Mutations in a minibinder against a Nocardia PE domain-containing protein

The binder covers a long, mostly helical surface of a PE domain-containing protein from Nocardia, where aromatic and aliphatic side chains are interspersed with charged ones. The 69-residue minibinder meets it with two helices and their adjoining loops. All structures and outcomes here come from computation, not laboratory measurement.

Target sequence: MAQKVTIDYGQADIAAFKQGALSGHIKFDPDVVDDMVRVYDDLIDGLQKEIKSIEKITNVNNFGGFPSTQQLAEGFGRKADEYATVLKQFVVGATQLQEAYLIAGGKIKDAEAKNAQLIRIAGEGNPAQ

Starting design: MSILKLFIKAFLVPMKYMSVEPAESTYKIFKKMFKILEEFDDFFPDAEKELAELEKIYEEYKNNKKKKQ

Predicted complex (target, then binder):
Amino acid sequence: MAQKVTIDYGQADIAAFKQGALSGHIKFDPDVVDDMVRVYDDLIDGLQKEIKSIEKITNVNNFGGFPSTQQLAEGFGRKADEYATVLKQFVVGATQLQEAYLIAGGKIKDAEAKNAQLIRIAGEGNPAQ
Amino acid sequence: MSILKLFIKAFLVPMKYMSVEPAESTYKIFKKMFKILEEFDDFFPDAEKELAELEKIYEEYKNNKKKKQ
């Protein structure tokens, strides 16, 4: 059974949120939308920094010559890779929510820019990060 | 600011301006995210505690909506 390592972080709820924004069912004051987008920019930046820190750790552990700590390092490295994969998916979800907030606030051009950003993040099956 | 605080802020700030339906959807999304993070305690400690804070914020949101209506 080869499920892609895609977790259920609420993608269906995010899609429903976006549909509600597109239909006009969900609306926000444009002034508060900027604040929403800003806190999500901060979250996304924090997630991406954490991902880079994790990838730096896993790359360093590729040394040869292995005392008994090798088994702990391998288990930690596998868990770290899983965590980074989860965080990358959370980046996609957070960006999708930013897009939905912008749509709900009537900021369609800004939403199109976020969608373009999302396509770059998610496109090509996890492009080189 | 820790990544835990960034998650809570990203939940709290939009919640203040949401009607009930989008607020519930947002709660479901963040609850799922924190449930997943509970499996990575070595990297994301206190996910269970932060999930409890998420639930407290959502209960306060629901109570505030009842008072305003």

Mutations always refer to the binder, and target residues are labelled as such. Each candidate is made from, and compared with, the best design so far. Its mutations are kept only where stated.

(1) L6I/F30L/F40E/F43L alters binder L6, beside target D42 and L43; F30, against target Y40; and loop residues F40 and F43, which cover the patch around target K79 and Y83. The candidate scores far below the start. Binder E40 only grazes target K79, and L43 retains only target Y83, so lost aromatic packing is a likely cause.

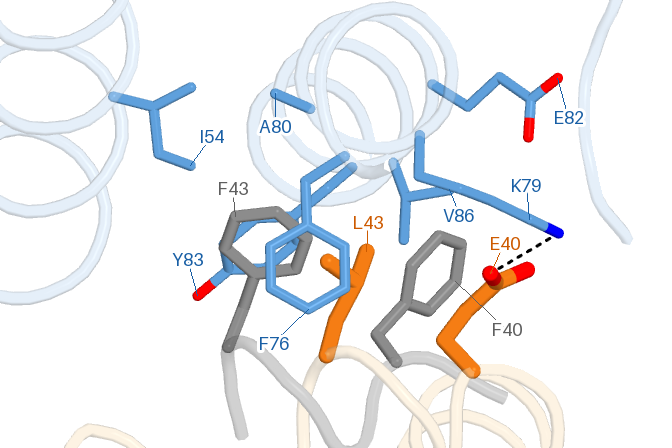
F43L and F40E near target F76, K79 and Y83, with old side chains gray, new ones orange and target residues blue. These views use one predicted model apiece and draw its polar contacts as dashes; the text follows the consensus of the predictions, so the two can differ.

(2) E21N/F30S/E39D/F43K changes two glutamates hydrogen-bonded to target H25 and K79, and the phenylalanines on target Y40 and F76. The predicted effect is strongly negative. Binder N21 and S30 make no lasting contact. K43 forms a salt bridge with target E50 but gives up most of the phenylalanine's packing, probably a poor exchange.

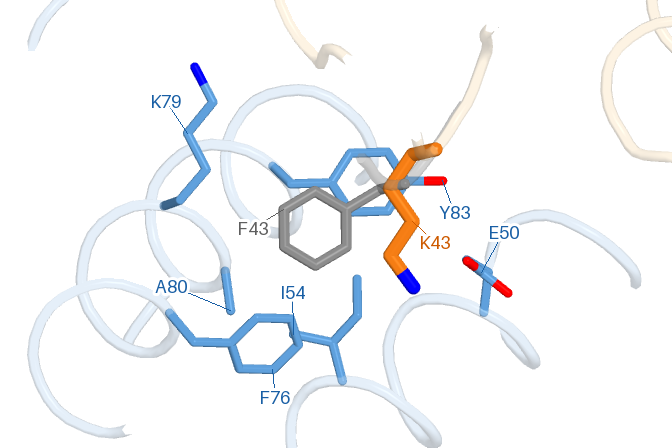
F43K among target E50, I54, F76 and Y83.

(3) P14E/S25I replaces a proline resting on target M36 and Y101 and a serine skimming target D13 and F17. This pair is predicted to boost binding and is kept. Binder E14 hydrogen-bonds to target Y40 and Y101, while I25 packs against target D13 and F17. Either pairing the tyrosines or adding nonpolar bulk could explain the gain.

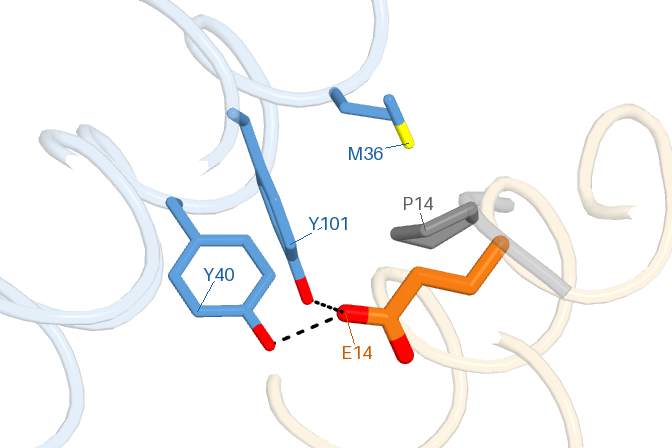
P14E beside target M36, Y40 and Y101.

(4) K32E/M33W/F40Y/F44V changes a lysine salt-bridged to target D8, a methionine on target Y9 and F90, and two phenylalanines on target Y83. The candidate scores above the best design so far and replaces it. Binder W33 reaches target G93, and W33 and E32 hydrogen-bond to the backbone of target Y9 and G10, respectively. These additions may outweigh the like charge now near target D8. Both loop residues keep their partners.

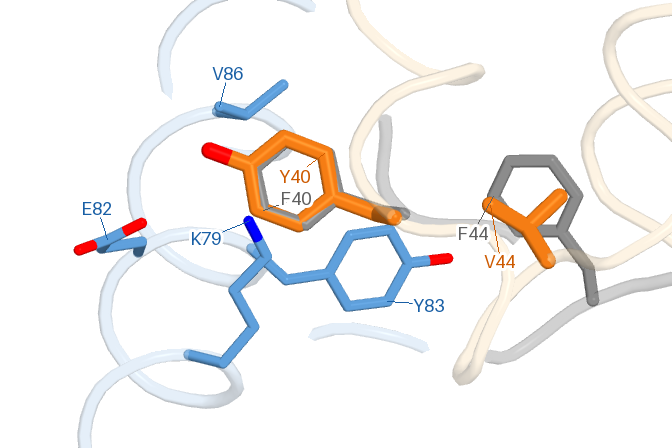
F40Y and F44V with target K79, E82, Y83 and V86.

(5) I25F/W33M/I36V/Y40F alters binder I25, on target F17; W33 and I36, on target Y9 and F90; and Y40, on target Y83. A weaker binder is expected. Although F25 touches more of the target, M33 lacks the tryptophan's hydrogen bond and V36 no longer reaches target Y9, suggesting a looser hold there.

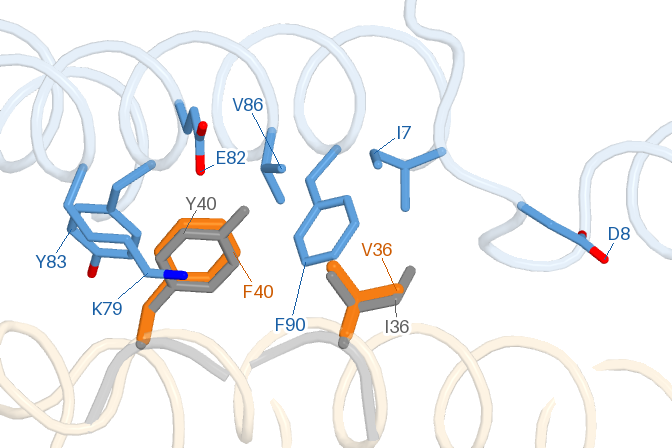
Y40F and I36V near target I7, Y83, V86 and F90.

(6) V13L/E14K replaces the valine on target D35, M36 and V39 and the glutamate bridging target Y40 and Y101. It is predicted to diminish binding sharply. Binder K14 still bonds to both tyrosines, but L13 keeps only target V39, and binder Y17 loses target D35. The longer side chains may unsettle this stretch of helix.

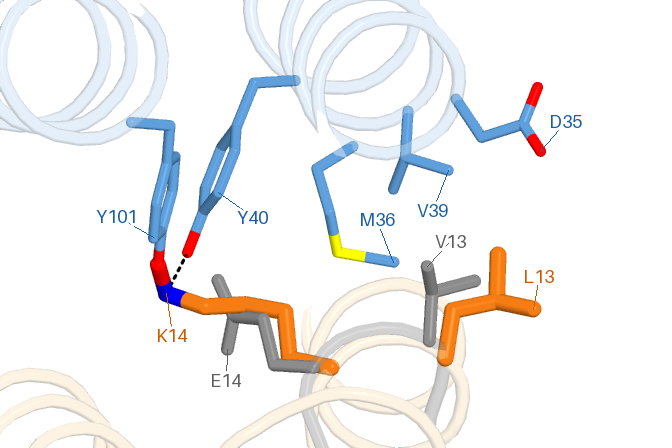
E14K and V13L with target D35, V39, Y40 and Y101.

(7) K9F/V13E changes a lysine grazing target V39, along with the same valine. The candidate scores below the best design so far. Binder F9 and E13 both touch target V39, but A10 loses packing and Y17 its hydrogen bond. Repulsion between E13 and target D35 may contribute.

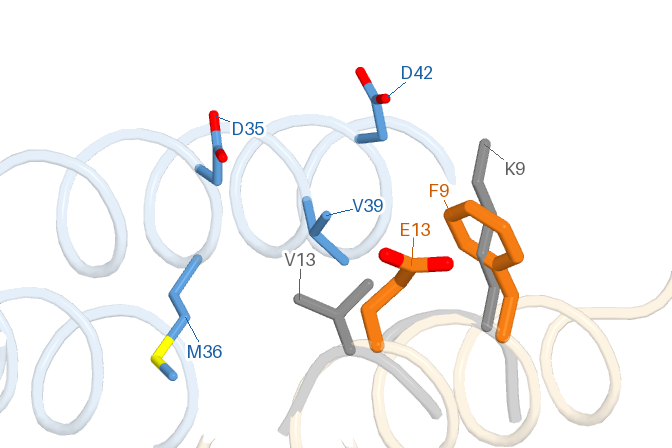
V13E and K9F near target D35, M36, V39 and D42.

(8) P22L/K28V replaces a proline nestled against target F17, I26 and F28 and a lysine that scarcely meets target D13. The predicted effect is negative. Both positions keep their partners, but binder V13 and M18 lose target M36, and T26 loses target F17. Leucine may subtly shift how the binder sits.

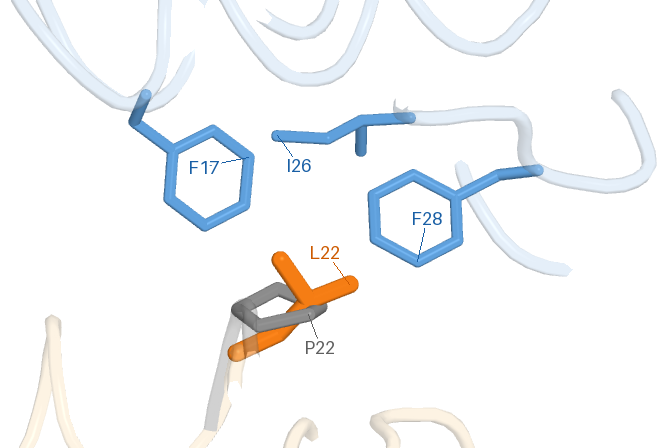
P22L against target F17, I26 and F28.

(9) K9L/E14D alters the lysine near target V39 and the glutamate bonded to target Y40 and Y101. Predicted binding is essentially unchanged. The shorter binder D14 bonds only to target Y40, which suggests that the second hydrogen bond is dispensable in this combination.

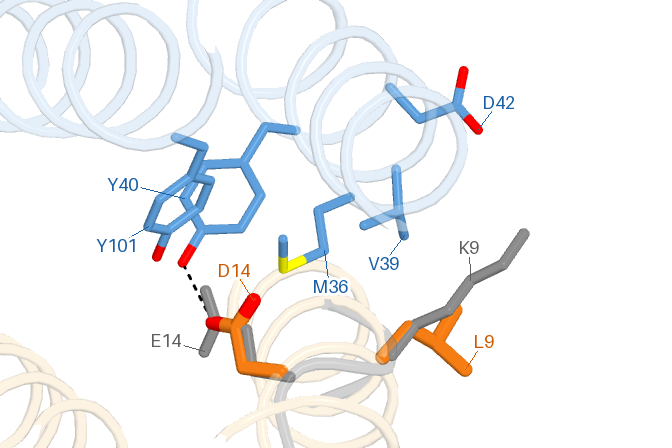
E14D and K9L with target V39, Y40 and Y101.

(10) L6Y/A10E/I36M/Y40F changes binder L6, on target L43; A10, on target V39 and Y40; and I36 and Y40, both on target V86. A much weaker binder is expected. E10 bonds to the backbone of target Y40, yet binder I3, V13 and E14 each lose a packing partner, and M36 loses target I7. Crowding under the first helix is one plausible cause.

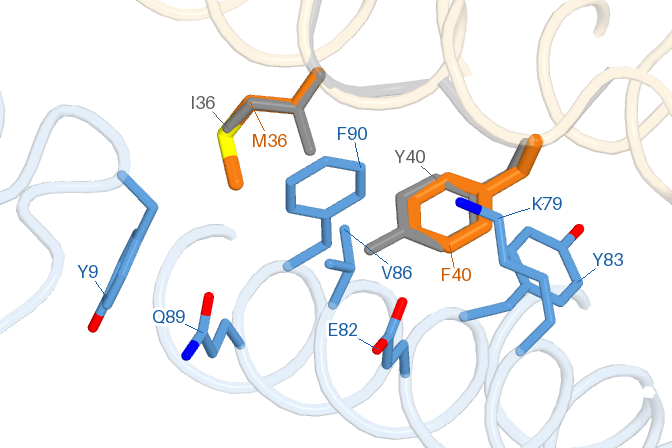
Y40F and I36M near target Y9, Y83, V86 and F90.

(11) F7Y/P22I replaces the phenylalanine on target L43, L47 and F90 and the proline on target F17, I26 and F28. The pair is predicted to diminish binding. Binder Y7 keeps its neighbours but brings a hydroxyl into nonpolar surroundings, while I22 loses target F28. Either could be responsible.

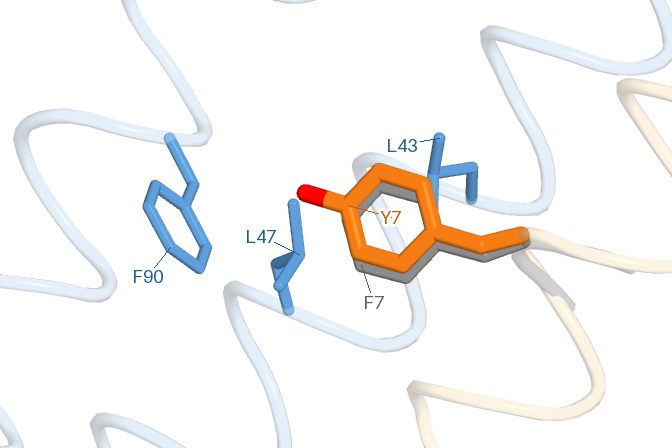
F7Y among target L43, L47 and F90.

(12) P22D/I29V/E39D/F43V alters that proline; binder I29, on target D13, I14 and L97; E39, bonded to target K79; and F43, in the patch around target F76. The candidate scores far below the best design so far. Binder D22, V29 and V43 retain only target I26, I14 and Y83, respectively, and D39 loses the hydrogen bond. Reduced packing probably outweighs a new salt bridge from binder D42 to target K79.

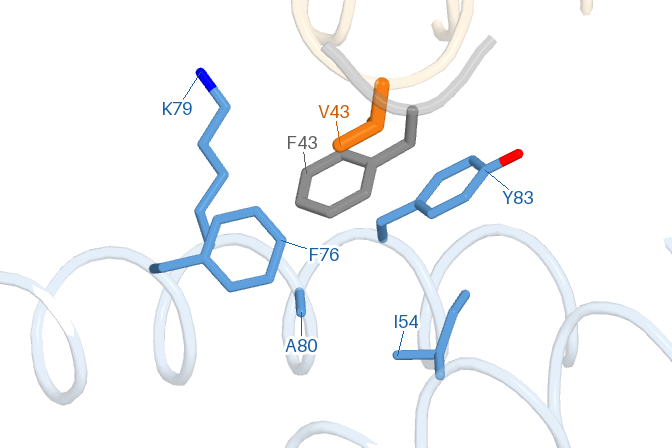
F43V with target I54, F76, K79, A80 and Y83.

(13) I3Y/L6T/M18F/F30E changes nonpolar residues whose partners include target L47, L43, F28 and Y40, respectively. The predicted effect is strongly negative. The binder cannot be placed reliably on the target, so contacts offer no explanation.

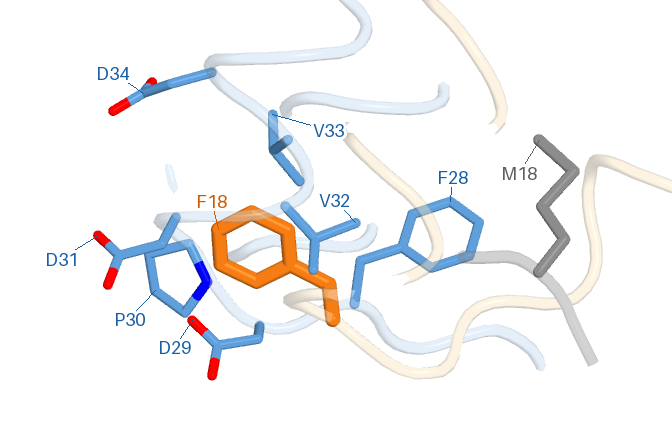
M18F, laid onto the earlier design's pose, near target F28, P30 and V32.

(14) A10M/F30I replaces the alanine on target V39 and Y40 and the phenylalanine on that same tyrosine. This candidate is expected to be a weaker binder. Its M10 gains no partners, I30 loses steady contact, and L6 leaves target L43. Extra bulk at position 10, loss of the ring, or both may be at work.

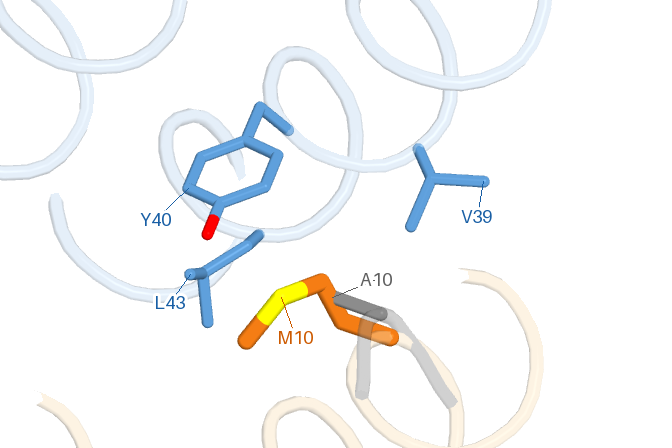
A10M beside target V39, Y40 and L43.

(15) K28E/E39N changes the lysine at the edge of target D13 and the glutamate sharing a backbone hydrogen bond with target K79. It scores about level with the best design so far. Contacts are unchanged, suggesting that neither charge matters much here.

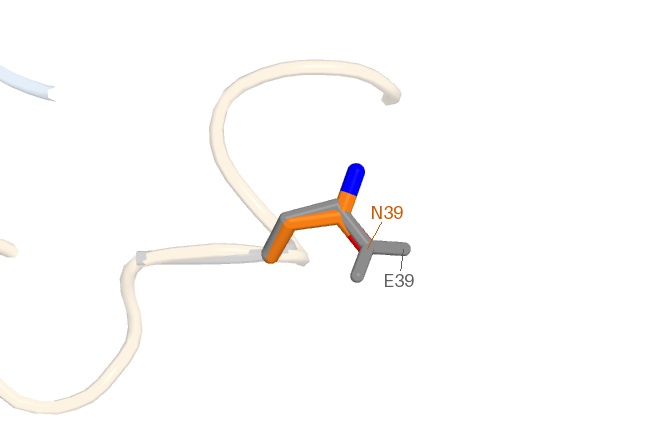
E39N, with no target residue near enough to draw.

(16) F7M/V13K/F30H/Y40F alters binder F7, on target L43, L47 and F90; V13, on target D35, M36 and V39; F30, on target Y40; and Y40, on target Y83. The predicted effect is about neutral. Binder M7 keeps only target L43, but K13 forms a salt bridge with target D35 and H30 hydrogen-bonds to target Y40. These polar gains may offset the lost packing.

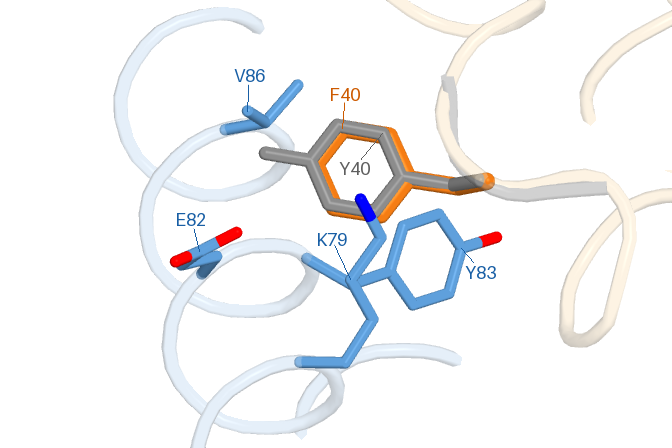
Y40F against target K79, E82, Y83 and V86.

The best design overall is candidate 4, which carries P14E/S25I/K32E/M33W/F40Y/F44V. It scores far above the start, and its interface is predicted with confidence.

Final design: MSILKLFIKAFLVEMKYMSVEPAEITYKIFKEWFKILEEYDDFVPDAEKELAELEKIYEEYKNNKKKKQ

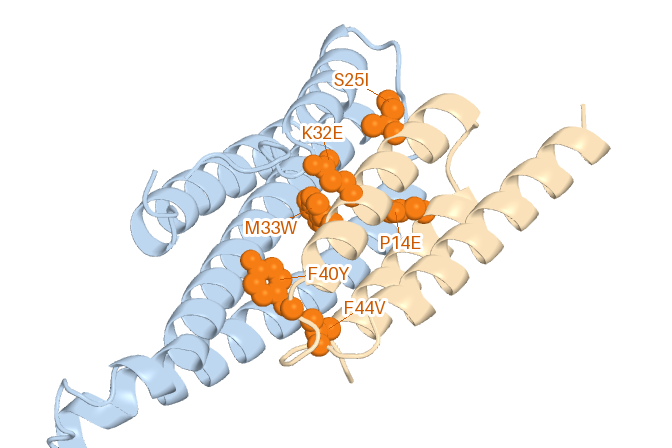
The final complex, with the target pale blue, the binder pale orange and side chains that differ from the start as orange spheres.

The predictions favor broad nonpolar packing supported by hydrogen bonds, although mutations always came in groups, so individual roles are inferred. On the binder's first helix, they favor F7 against target L43, L47 and F90, a small residue at 10, and an acid at 14 facing target Y40. Position 13 suits valine, or possibly lysine paired with target D35.

On the second helix, they favor proline at 22, isoleucines at 25, 29 and 36, a ring at 30, and tryptophan at 33 against target Y9 and F90. Aromatic residues at binder positions 40 and 43 cover the patch around target Y83, while positions 28 and 39 appear more tolerant. The predictions argue against enlarging binder A10, replacing P22, shrinking I29 or I36, and substituting smaller or charged side chains for the rings at 40 and 43.